Biochemist: This site on the protein with UniProt accession O67189 mixes exposed leucines with many lysines. How does a nanobody cover the greasy surface while accommodating all that positive charge?

The target is: METTIFQFQKTFFTKPPKERVFVLHGEEQYLIRTFLSKLKEKYGENYTVLWGDEISEEEFYTALSETSIFGGSKEKAVVIYNFGDFLKKLGRKKKEKERLIKVLRNVKSNYVFIVYDAKLQKQELSSEPLKSVASFGGIVVANRLSKERIKQLVLKKFKEKGINVENDALEYLLQLTGYNLMELKLEVEKLIDYASEKKILTLDEVKRVAFSVSENVNVFEFVDLLLLKDYEKALKVLDSLISFGIHPLQIMKILSSYALKLYTLKRLEEKGEDLNKAMESVGIKNNFLKMKFKSYLKANSKEDLKNLILSLQRIDAFSKLYFQDTVQLLRDFLTSRLEREVVKNTSHGG

The starting nanobody is: QLQLVETGGGLVKPGGSLRLSCVVSGFTFSDYEMAWVRQAPGKELEWVSDISSSGDYTYYEDSVKGRFTISTDNAKNTLYLQMSSLKPEDTAVYYCARDDFWEGSPFDYWGQGTQVTVSS

The two are predicted to dock like this:
């Protein structure tokens, strides 16, 4: 059984299902968090958390079958984090997986929620034990809200506090957090406190106050400009990143990751695969990022991407083997690309 | 006890209009945001529109912008959805729901729904 978190929340808290085992996964982790918070409120002392990386096999099976000692059977909500780590402890033994599936199938008194911190791929959901859980239990997905909906939720919160947010400030905040609702909630609350008397938020103020756990936001601006072949602006942003203390290896890591993903997507498109599904298979799940990658694919041929990957590998090798400055090697690369564009345009049409 | 009761659904031709109502009891209506959510046959629940308790903020899904209008009457504890220029793809069960998205309780209470069918 597969369903969405909204549909599941609607039915679970009104008419609890006959199924007892559920997998929760998805891109919108905020919705999973709110479901679990409501579950904890409902079950109180009968809400139990298991950590798959810490719990023994025997403790796990005992927790799944355990009920109240007093007053007969009293259901519990058992929430399991890091289930992948628990599966790793079981190893690849077929009989151990079959035992796990049998135990999960026979849960009678409790509800069991296997919680993932990301959206599971189709291959993972088709593998045991999750394939069997889909049969006798349920798979619950928390899909990402649209960028437009997330933007409106943020605007609504500021407006409720009487705060006017400039459009470029709002767009910066959304990019900074990657449209992540858990991060947005924290940053919006900080910005509301900051603007409580002034009642306006400018771009400069958001830049000073907002902080993302993702320290890579400014690196994504550089990568965007480079992949769209705006080498002049990319050089300016690179200099800014270095002045703010961003490590060059971090820049190289992200750019190489994007280049490899784009090359892989070119290969998958040649095989006739659906682009949207192909993007999810390489870990591109955010709708904004999907739109950006479509732009990158349009701007770069497969040969362009191959040459980019080879250039990045050369820069990395020269940095390590010859102790050359990674930043200067990257500047030289960008300058060379810019010069080739100037020569090309002069030769082409003069 | 908390109750949300939708009314005003029915069969309507394309281009027609309907007004949905949701009468709320069991909580202070003016303290909460309200939403309309719909489910077409064989499809997932879709967020249609929401409104703050004061009416200062409204949101509309792109497919209904300019055709649907959400409003409240706090004196009657009633949420409305005025639907115009209805299309076959608007056919769905329409639910009203209490929304407290940012405080960790999105759609914590729902009505039973009212059927809207747009067909020639």
């Amino acid at each position: 059984m597969e369903t969405t978190i909204f549909q599941f929340q609607k039915t679970f808290f009104t008419k609890p299902p006959k199924e007892r085992v559920f997998v929760l996964h998805g891109e919108e982790q905020y919705l999973i968090r709110t479901f679990l918070s409501k579950l904890k409120e409902k079950y109180g002392e009968n809400y139990t958390v298991l950590w798959g990386d810490e719990i023994s096999e025997e403790e796990f099976y005992t927790a799944l079958s355990e009920t109240s000692i007093f007053g007969g059977s009293k259901e519990k909500a058992v929430v399991i984090y890091n289930f992948g780590d628990f599966l790793k402890k079981l190893g690849r033994k077929k009989k151990e997986k079959e035992r796990l599936i049998k135990v999960l199938r026979n849960v009678k008194s409790n509800y069991v929620f296997i919680v993932y911190d990301a959206k599971l791929q189709k291959q993972e959901l088709s593998s045991e034990p999750l394939k069997s859980v889909a049969s006798f239990g349920g798979i619950v997905v928390a899909n990402r809200l649209s960028k437009e909906r997330i933007k409106q939720l943020v605007l609504k919160k500021f407006k409720e506090k009487g705060i006017n947010v400039e459009n470029d400030a709002l767009e910066y905040l959304l990019q900074l957090t990657g449209y992540n609702l858990m991060e947005l909630k924290l940053e919006v609350e900080k910005l509301i406190d900051y603007a409580s008397e002034k009642k306006i938020l400018t771009l400069d103020e958001v830049k000073r106050v907002a902080f993302s756990v993702s320290e890579n936001v400014n690196v994504f601006e550089f990568v965007d400009l480079l992949l769209l072949k705006d080498y002049e602006k990319a050089l300016k942003v690179l200099d800014s990143l270095i002045s703010f203390g961003i490590h060059p290896l971090q820049i190289m890591k992200i750019l190489s990751s994007y280049a490899l993903k784009l090359y892989t997507l070119k290969r998958l498109e040649e095989k006739g695969e659906d682009l949207n599904k192909a993007m999810e298979s390489v870990g591109i799940k955010n709708n904004f990022l999907k739109m950006k990658f479509k732009s990158y694919l349009k701007a770069n041929s497969k040969e362009d991407l191959k040459n980019l990957i080879l250039s990045l590998q050369r820069i990395d090798a020269f940095s390590k083997l010859y102790f050359q400055d990674t930043v200067q090697l990257l500047r030289d690369f960008l300058t060379s690309r810019l010069e080739r564009e100037v020569v090309k345009n002069t030769s082409h049409g003069g | 006890q908390l109750q949300l009761v939708e009314t005003g659904g029915g069969l309507v031709k394309p281009g027609g209009s309907l007004r949905l109502s949701c009468v709320v009891s069991g909580f202070t209506f003016s303290d909460y945001e309200m939403a309309w959510v719909r489910q077409a046959p064989g499809k997932e629940l879709e967020w249609v529109s929401d409104i703050s308790s004061s009416g200062d903020y409204t949101y509309y899904e792109d497919s209904v912008k300019g055709r649907f209008t959400i409003s409240t009457d706090n004196a009657k504890n009633t949420l409305y959805l005025q639907m115009s220029s209805l299309k076959p793809e608007d056919t769905a069960v329409y639910y009203c729901a209490r929304d407290d998205f940012w405080e960790g309780s999105p759609f914590d209470y729902w009505g039973q729904g009212t059927q809207v069918t747009v067909s020639s």

Structural biologist: All structures and binding effects here are computed, not measured. Numbering is sequential along each chain, without an antibody scheme. Initially, the binder's CDR3 residues F101 and W102 cover target L153 and L181, while binder E33, D50, D99 and E103 form salt bridges. Each design mutates the best so far, the template.

Biochemist: Which way does S to E at binder position 105 shift affinity?

Structural biologist: Downward, by prediction. S105 in CDR3 has no stable partner, and the mutant cannot be placed reliably, so contacts don't explain the loss.

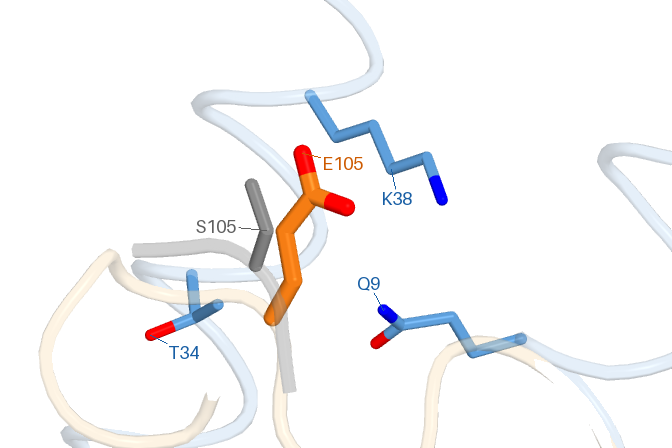
S to E at position 105 near target Q9, T34 and K38, with the old side chain gray, the new orange and target residues blue. Dashes in these pictures mark polar contacts in a single prediction; a bond that most other predictions lack is treated as absent in the text.

Biochemist: What's the outcome of S to R at 53, F to W at 101 and W to Y at 102?

Structural biologist: Probably a reduction in predicted binding. S53 makes no lasting contact, but F101 nestles against target Y30, L31 and L145, and W102 against V154, K157 and L184. Reshaping those rings may spoil the fit, though the new arrangement is uncertain.

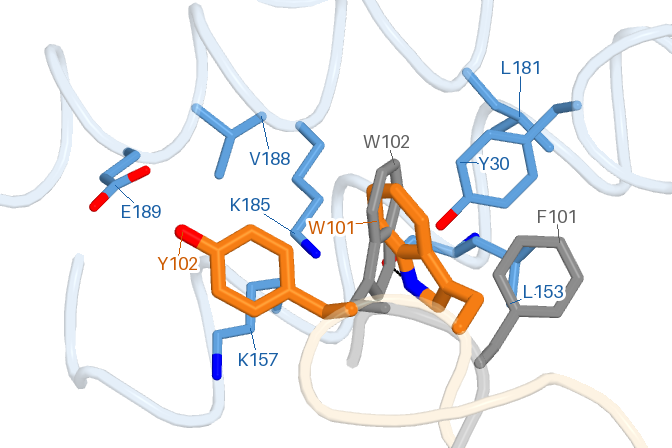
W to Y at 102 and F to W at 101, with target Y30, L153 and L181.

Biochemist: Does E to Y at 33, S to R at 53 and Y to T at 57 retain, exceed or fall short of the template's binding?

Structural biologist: It is predicted to exceed it, and becomes the template. Y33 in CDR1 gives up a salt bridge to target K156 but rests against it, and no longer puts negative charge beside target E160. In CDR2, R53 gains a salt bridge to E160, while T57 loses tyrosine's hydrogen bonds to target Q152. Better charge matching may outweigh the losses.

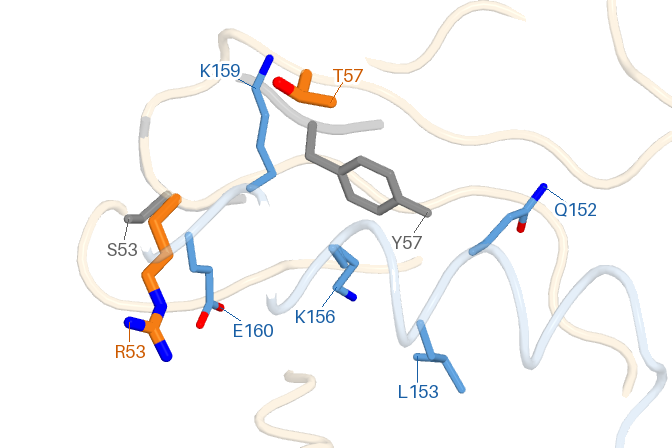
Y to T at 57 and S to R at 53, with target Q152, K159 and E160.

Biochemist: Where does affinity go with T to Q at 57, Y to W at 59 and F to W at 101?

Structural biologist: Sharply downward in the model, with no dependable placement. T57 only grazes target K159, but Y59 lies against Q152 and K156, and F101 occupies the hydrophobic patch. Tryptophan may be too bulky at either site.

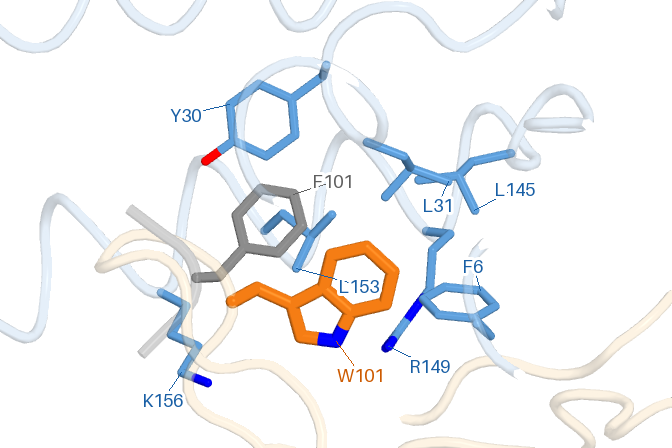
F to W at 101, with target Y30, L31, L145 and L153.

Biochemist: What comes of D to S at 31, Y to E at 33, E to Y at 103 and S to I at 105?

Structural biologist: A predicted improvement, and all four carry forward. Position 31 stays unengaged, and E33 recovers its salt bridge to target K156. Y103 trades a salt bridge with target K157 for a hydrogen bond and packing, and I105 reaches target K38. Lysine's hydrocarbon stem offers nonpolar surface, which may contribute.

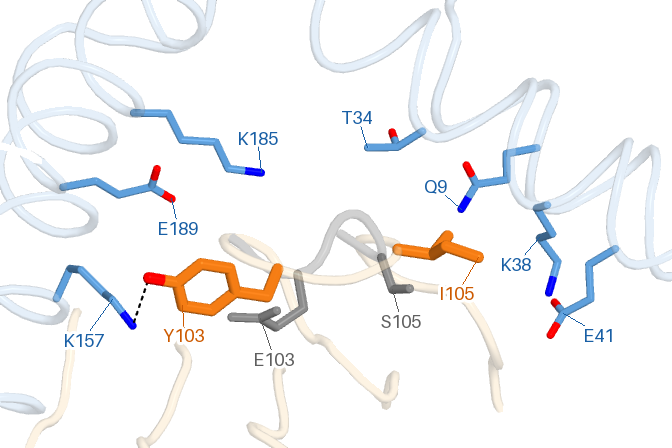
E to Y at 103 and S to I at 105, with target K38 and K157.

Biochemist: Does P to L at 106 match the template?

Structural biologist: It falls far short in predicted binding. Proline touches target F6 and T34, and its backbone hydrogen-bonds to Q9. Leucine's placement is unresolved; proline's rigid ring may hold CDR3 in shape.

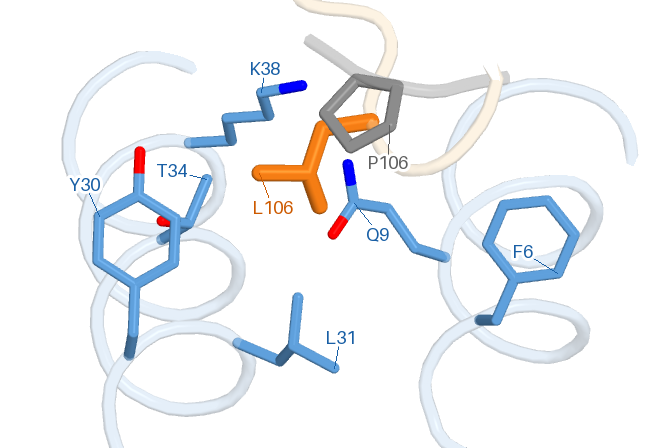
P to L at 106, with target F6, Q9 and T34.

Biochemist: Which direction for Y to H at 103?

Structural biologist: Downward; computed affinity drops. Tyrosine lies along target K157 and hydrogen-bonds to it, whereas histidine only brushes it. The smaller ring may offer neither tyrosine's reach nor glutamate's negative charge.

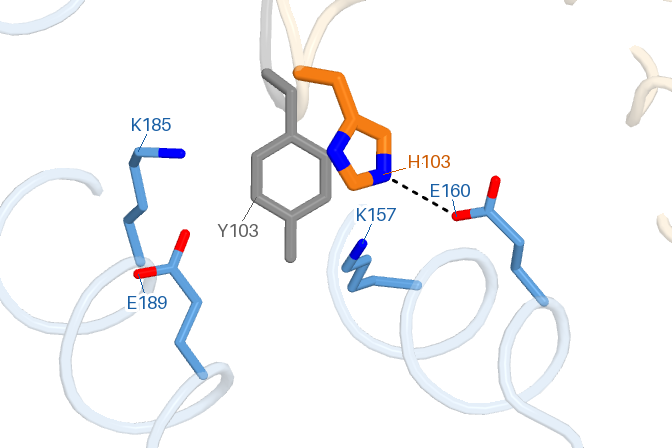
Y to H at 103, with target K157 and K185.

Biochemist: What's the outcome of T to E at 57 and D to E at 108?

Structural biologist: A large predicted reduction. In this template T57 touches target K156, and D108 makes a backbone hydrogen bond with target K38. Glutamates near lysines sound attractive, but without a trustworthy mutant structure the cause stays open.

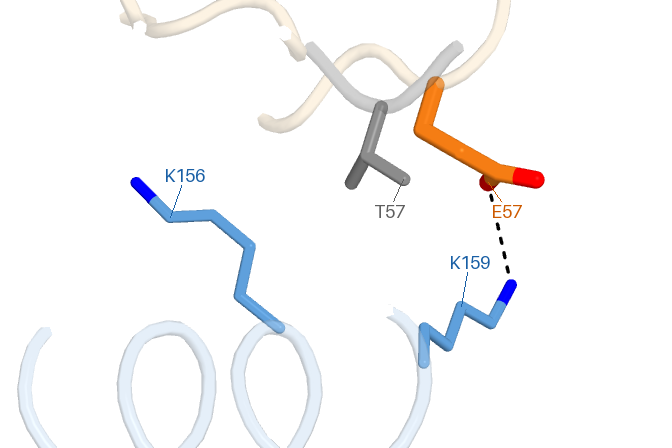
T to E at 57, with target K156 and K159.

Biochemist: How does Y to L at 103 with I to T at 105 compare with the template?

Structural biologist: Its modelled binding falls far short. Leucine cannot make tyrosine's hydrogen bond to target K157, and threonine offers target K38 less hydrocarbon. The new contacts are uncertain, so neither mutation takes the blame alone.

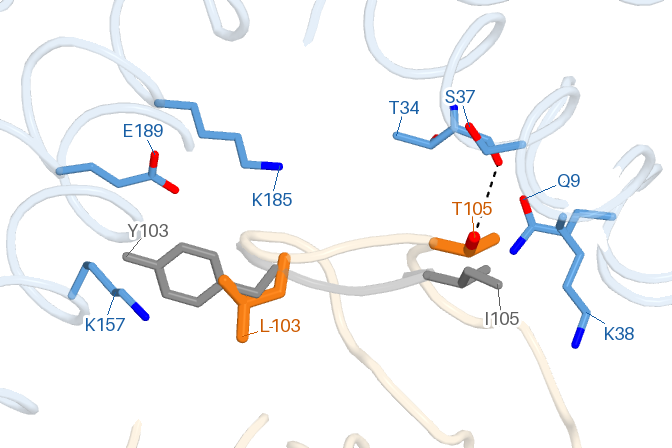
I to T at 105 and Y to L at 103, with target K38 and K157.

Biochemist: Predict the shift for D to E at 56, E to A at 61, D to T at 100 and Y to E at 103.

Structural biologist: Upward; expected affinity rises, giving a new template. The mutated residues' contacts don't explain it: 56 loses a faint touch on target K159, 61 and 100 remain unengaged, and E103 merely skims target K157. Elsewhere, binder D99 gains a salt bridge to K156, and binder Y60 and W102 gain hydrogen bonds, while P106 loses its hold on target Q9 and T34. The benefit may be indirect.

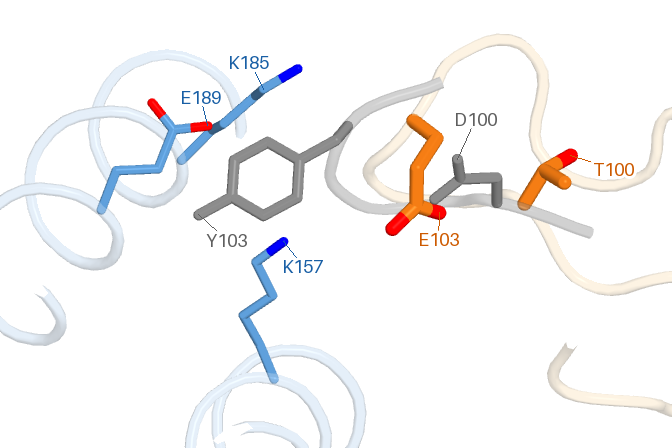
Y to E at 103 and D to T at 100, with target K157, K185 and E189.

Biochemist: What results from S to Y at 52 and I to A at 105?

Structural biologist: A steep reduction in predicted binding, with no clear docking arrangement. S52 sits at the edge of target E160, where tyrosine might crowd. Alanine could also forfeit I105's packing against target Q9, F13 and K38.

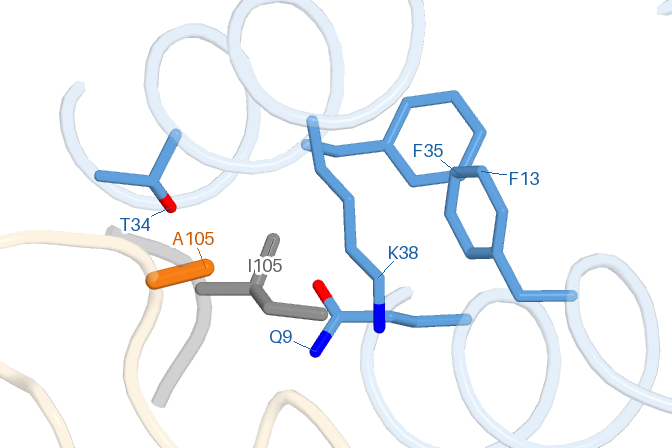
I to A at 105, with target Q9, F13 and K38.

Biochemist: Does T to Y at 57 retain, exceed or fall short?

Structural biologist: It roughly retains predicted binding, so the template stays. Tyrosine leans on target K159, which threonine hardly reaches, but that apparently adds little.

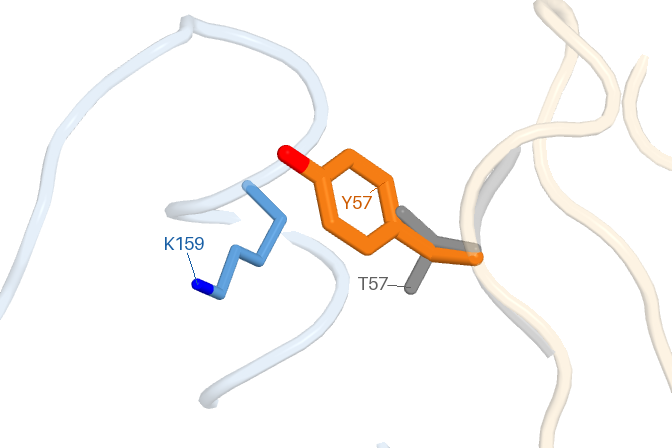
T to Y at 57, with target K159.

Biochemist: Which way with S to T at 52 and I to T at 105?

Structural biologist: Slightly upward, by prediction, and both are kept. T52 now rests against target K156 and E160. T105 loses target F13 but keeps Q9 and K38, and hydrogen-bonds to the T34 backbone; neighbouring P106 regains Q9 and T34. Threonine's combination of methyl and hydroxyl may suit these partly polar surfaces.

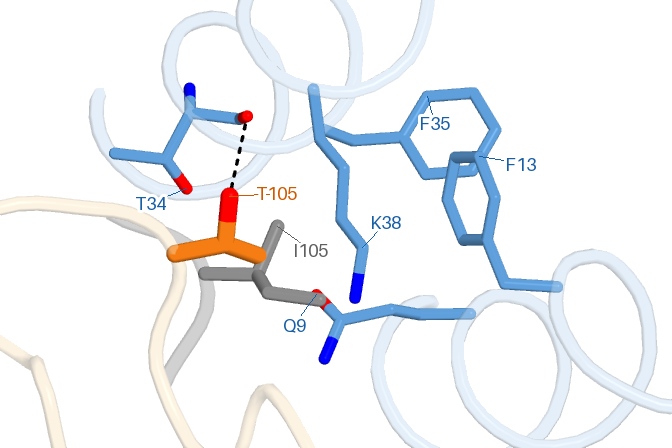
I to T at 105, with target Q9, T34 and K38.

Biochemist: What's the outcome of Y to S at 59?

Structural biologist: No meaningful predicted shift, so Y59 stays. Serine keeps contact with target Q152 and loses K156, which binder T57 picks up, perhaps compensating.

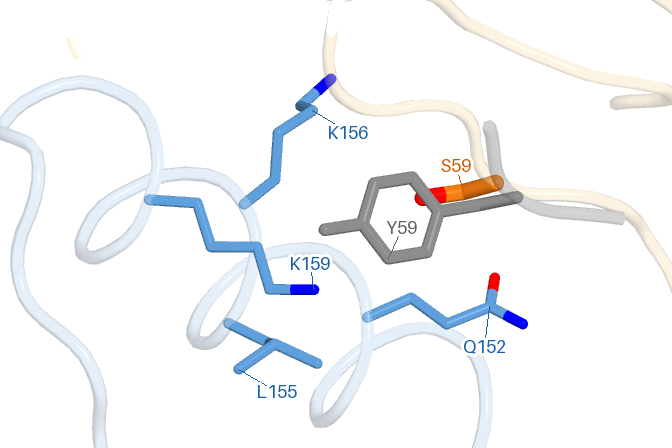
Y to S at 59, with target Q152 and K156.

Biochemist: Which design is best overall?

Structural biologist: The template carrying S31, T52, R53, E56, T57, A61, T100 and T105. Its predicted binding is far better than the starting nanobody's, with moderate confidence in the interface.

Its sequence is: QLQLVETGGGLVKPGGSLRLSCVVSGFTFSSYEMAWVRQAPGKELEWVSDITRSGETTYYADSVKGRFTISTDNAKNTLYLQMSSLKPEDTAVYYCARDTFWEGTPFDYWGQGTQVTVSS

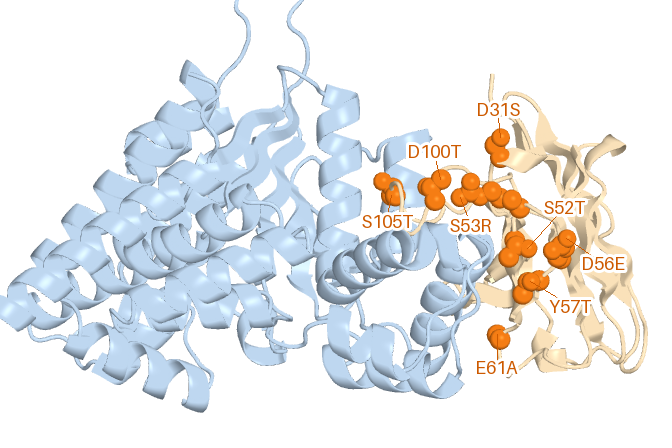
The final complex, with the target pale blue, the binder pale orange and side chains that differ from the start as orange spheres.

Biochemist: So what does this target want?

Structural biologist: The predictions favor binder F101 and W102 on the hydrophobic patch and P106 against target F6 and T34, with framework L45 and W110 covering target F6, Q7 and K10. They favor carboxylates at binder 33, 50, 99 and 103 facing target R149, K156 and K157, though tyrosine also serves at 33 and 103. Binder R53 opposite target E160, threonine at 52, and threonine or isoleucine at 105 appear in improved designs, but only alongside other mutations. Positions 57 and 59 need no aromatic ring.

They disfavor leucine at 106, glutamate at 105 and histidine at 103. From combined mutations alone, they also caution against swapping the rings at 101 and 102, tyrosine at 52 with alanine at 105, leucine at 103 with threonine at 105, and glutamates at 57 and 108.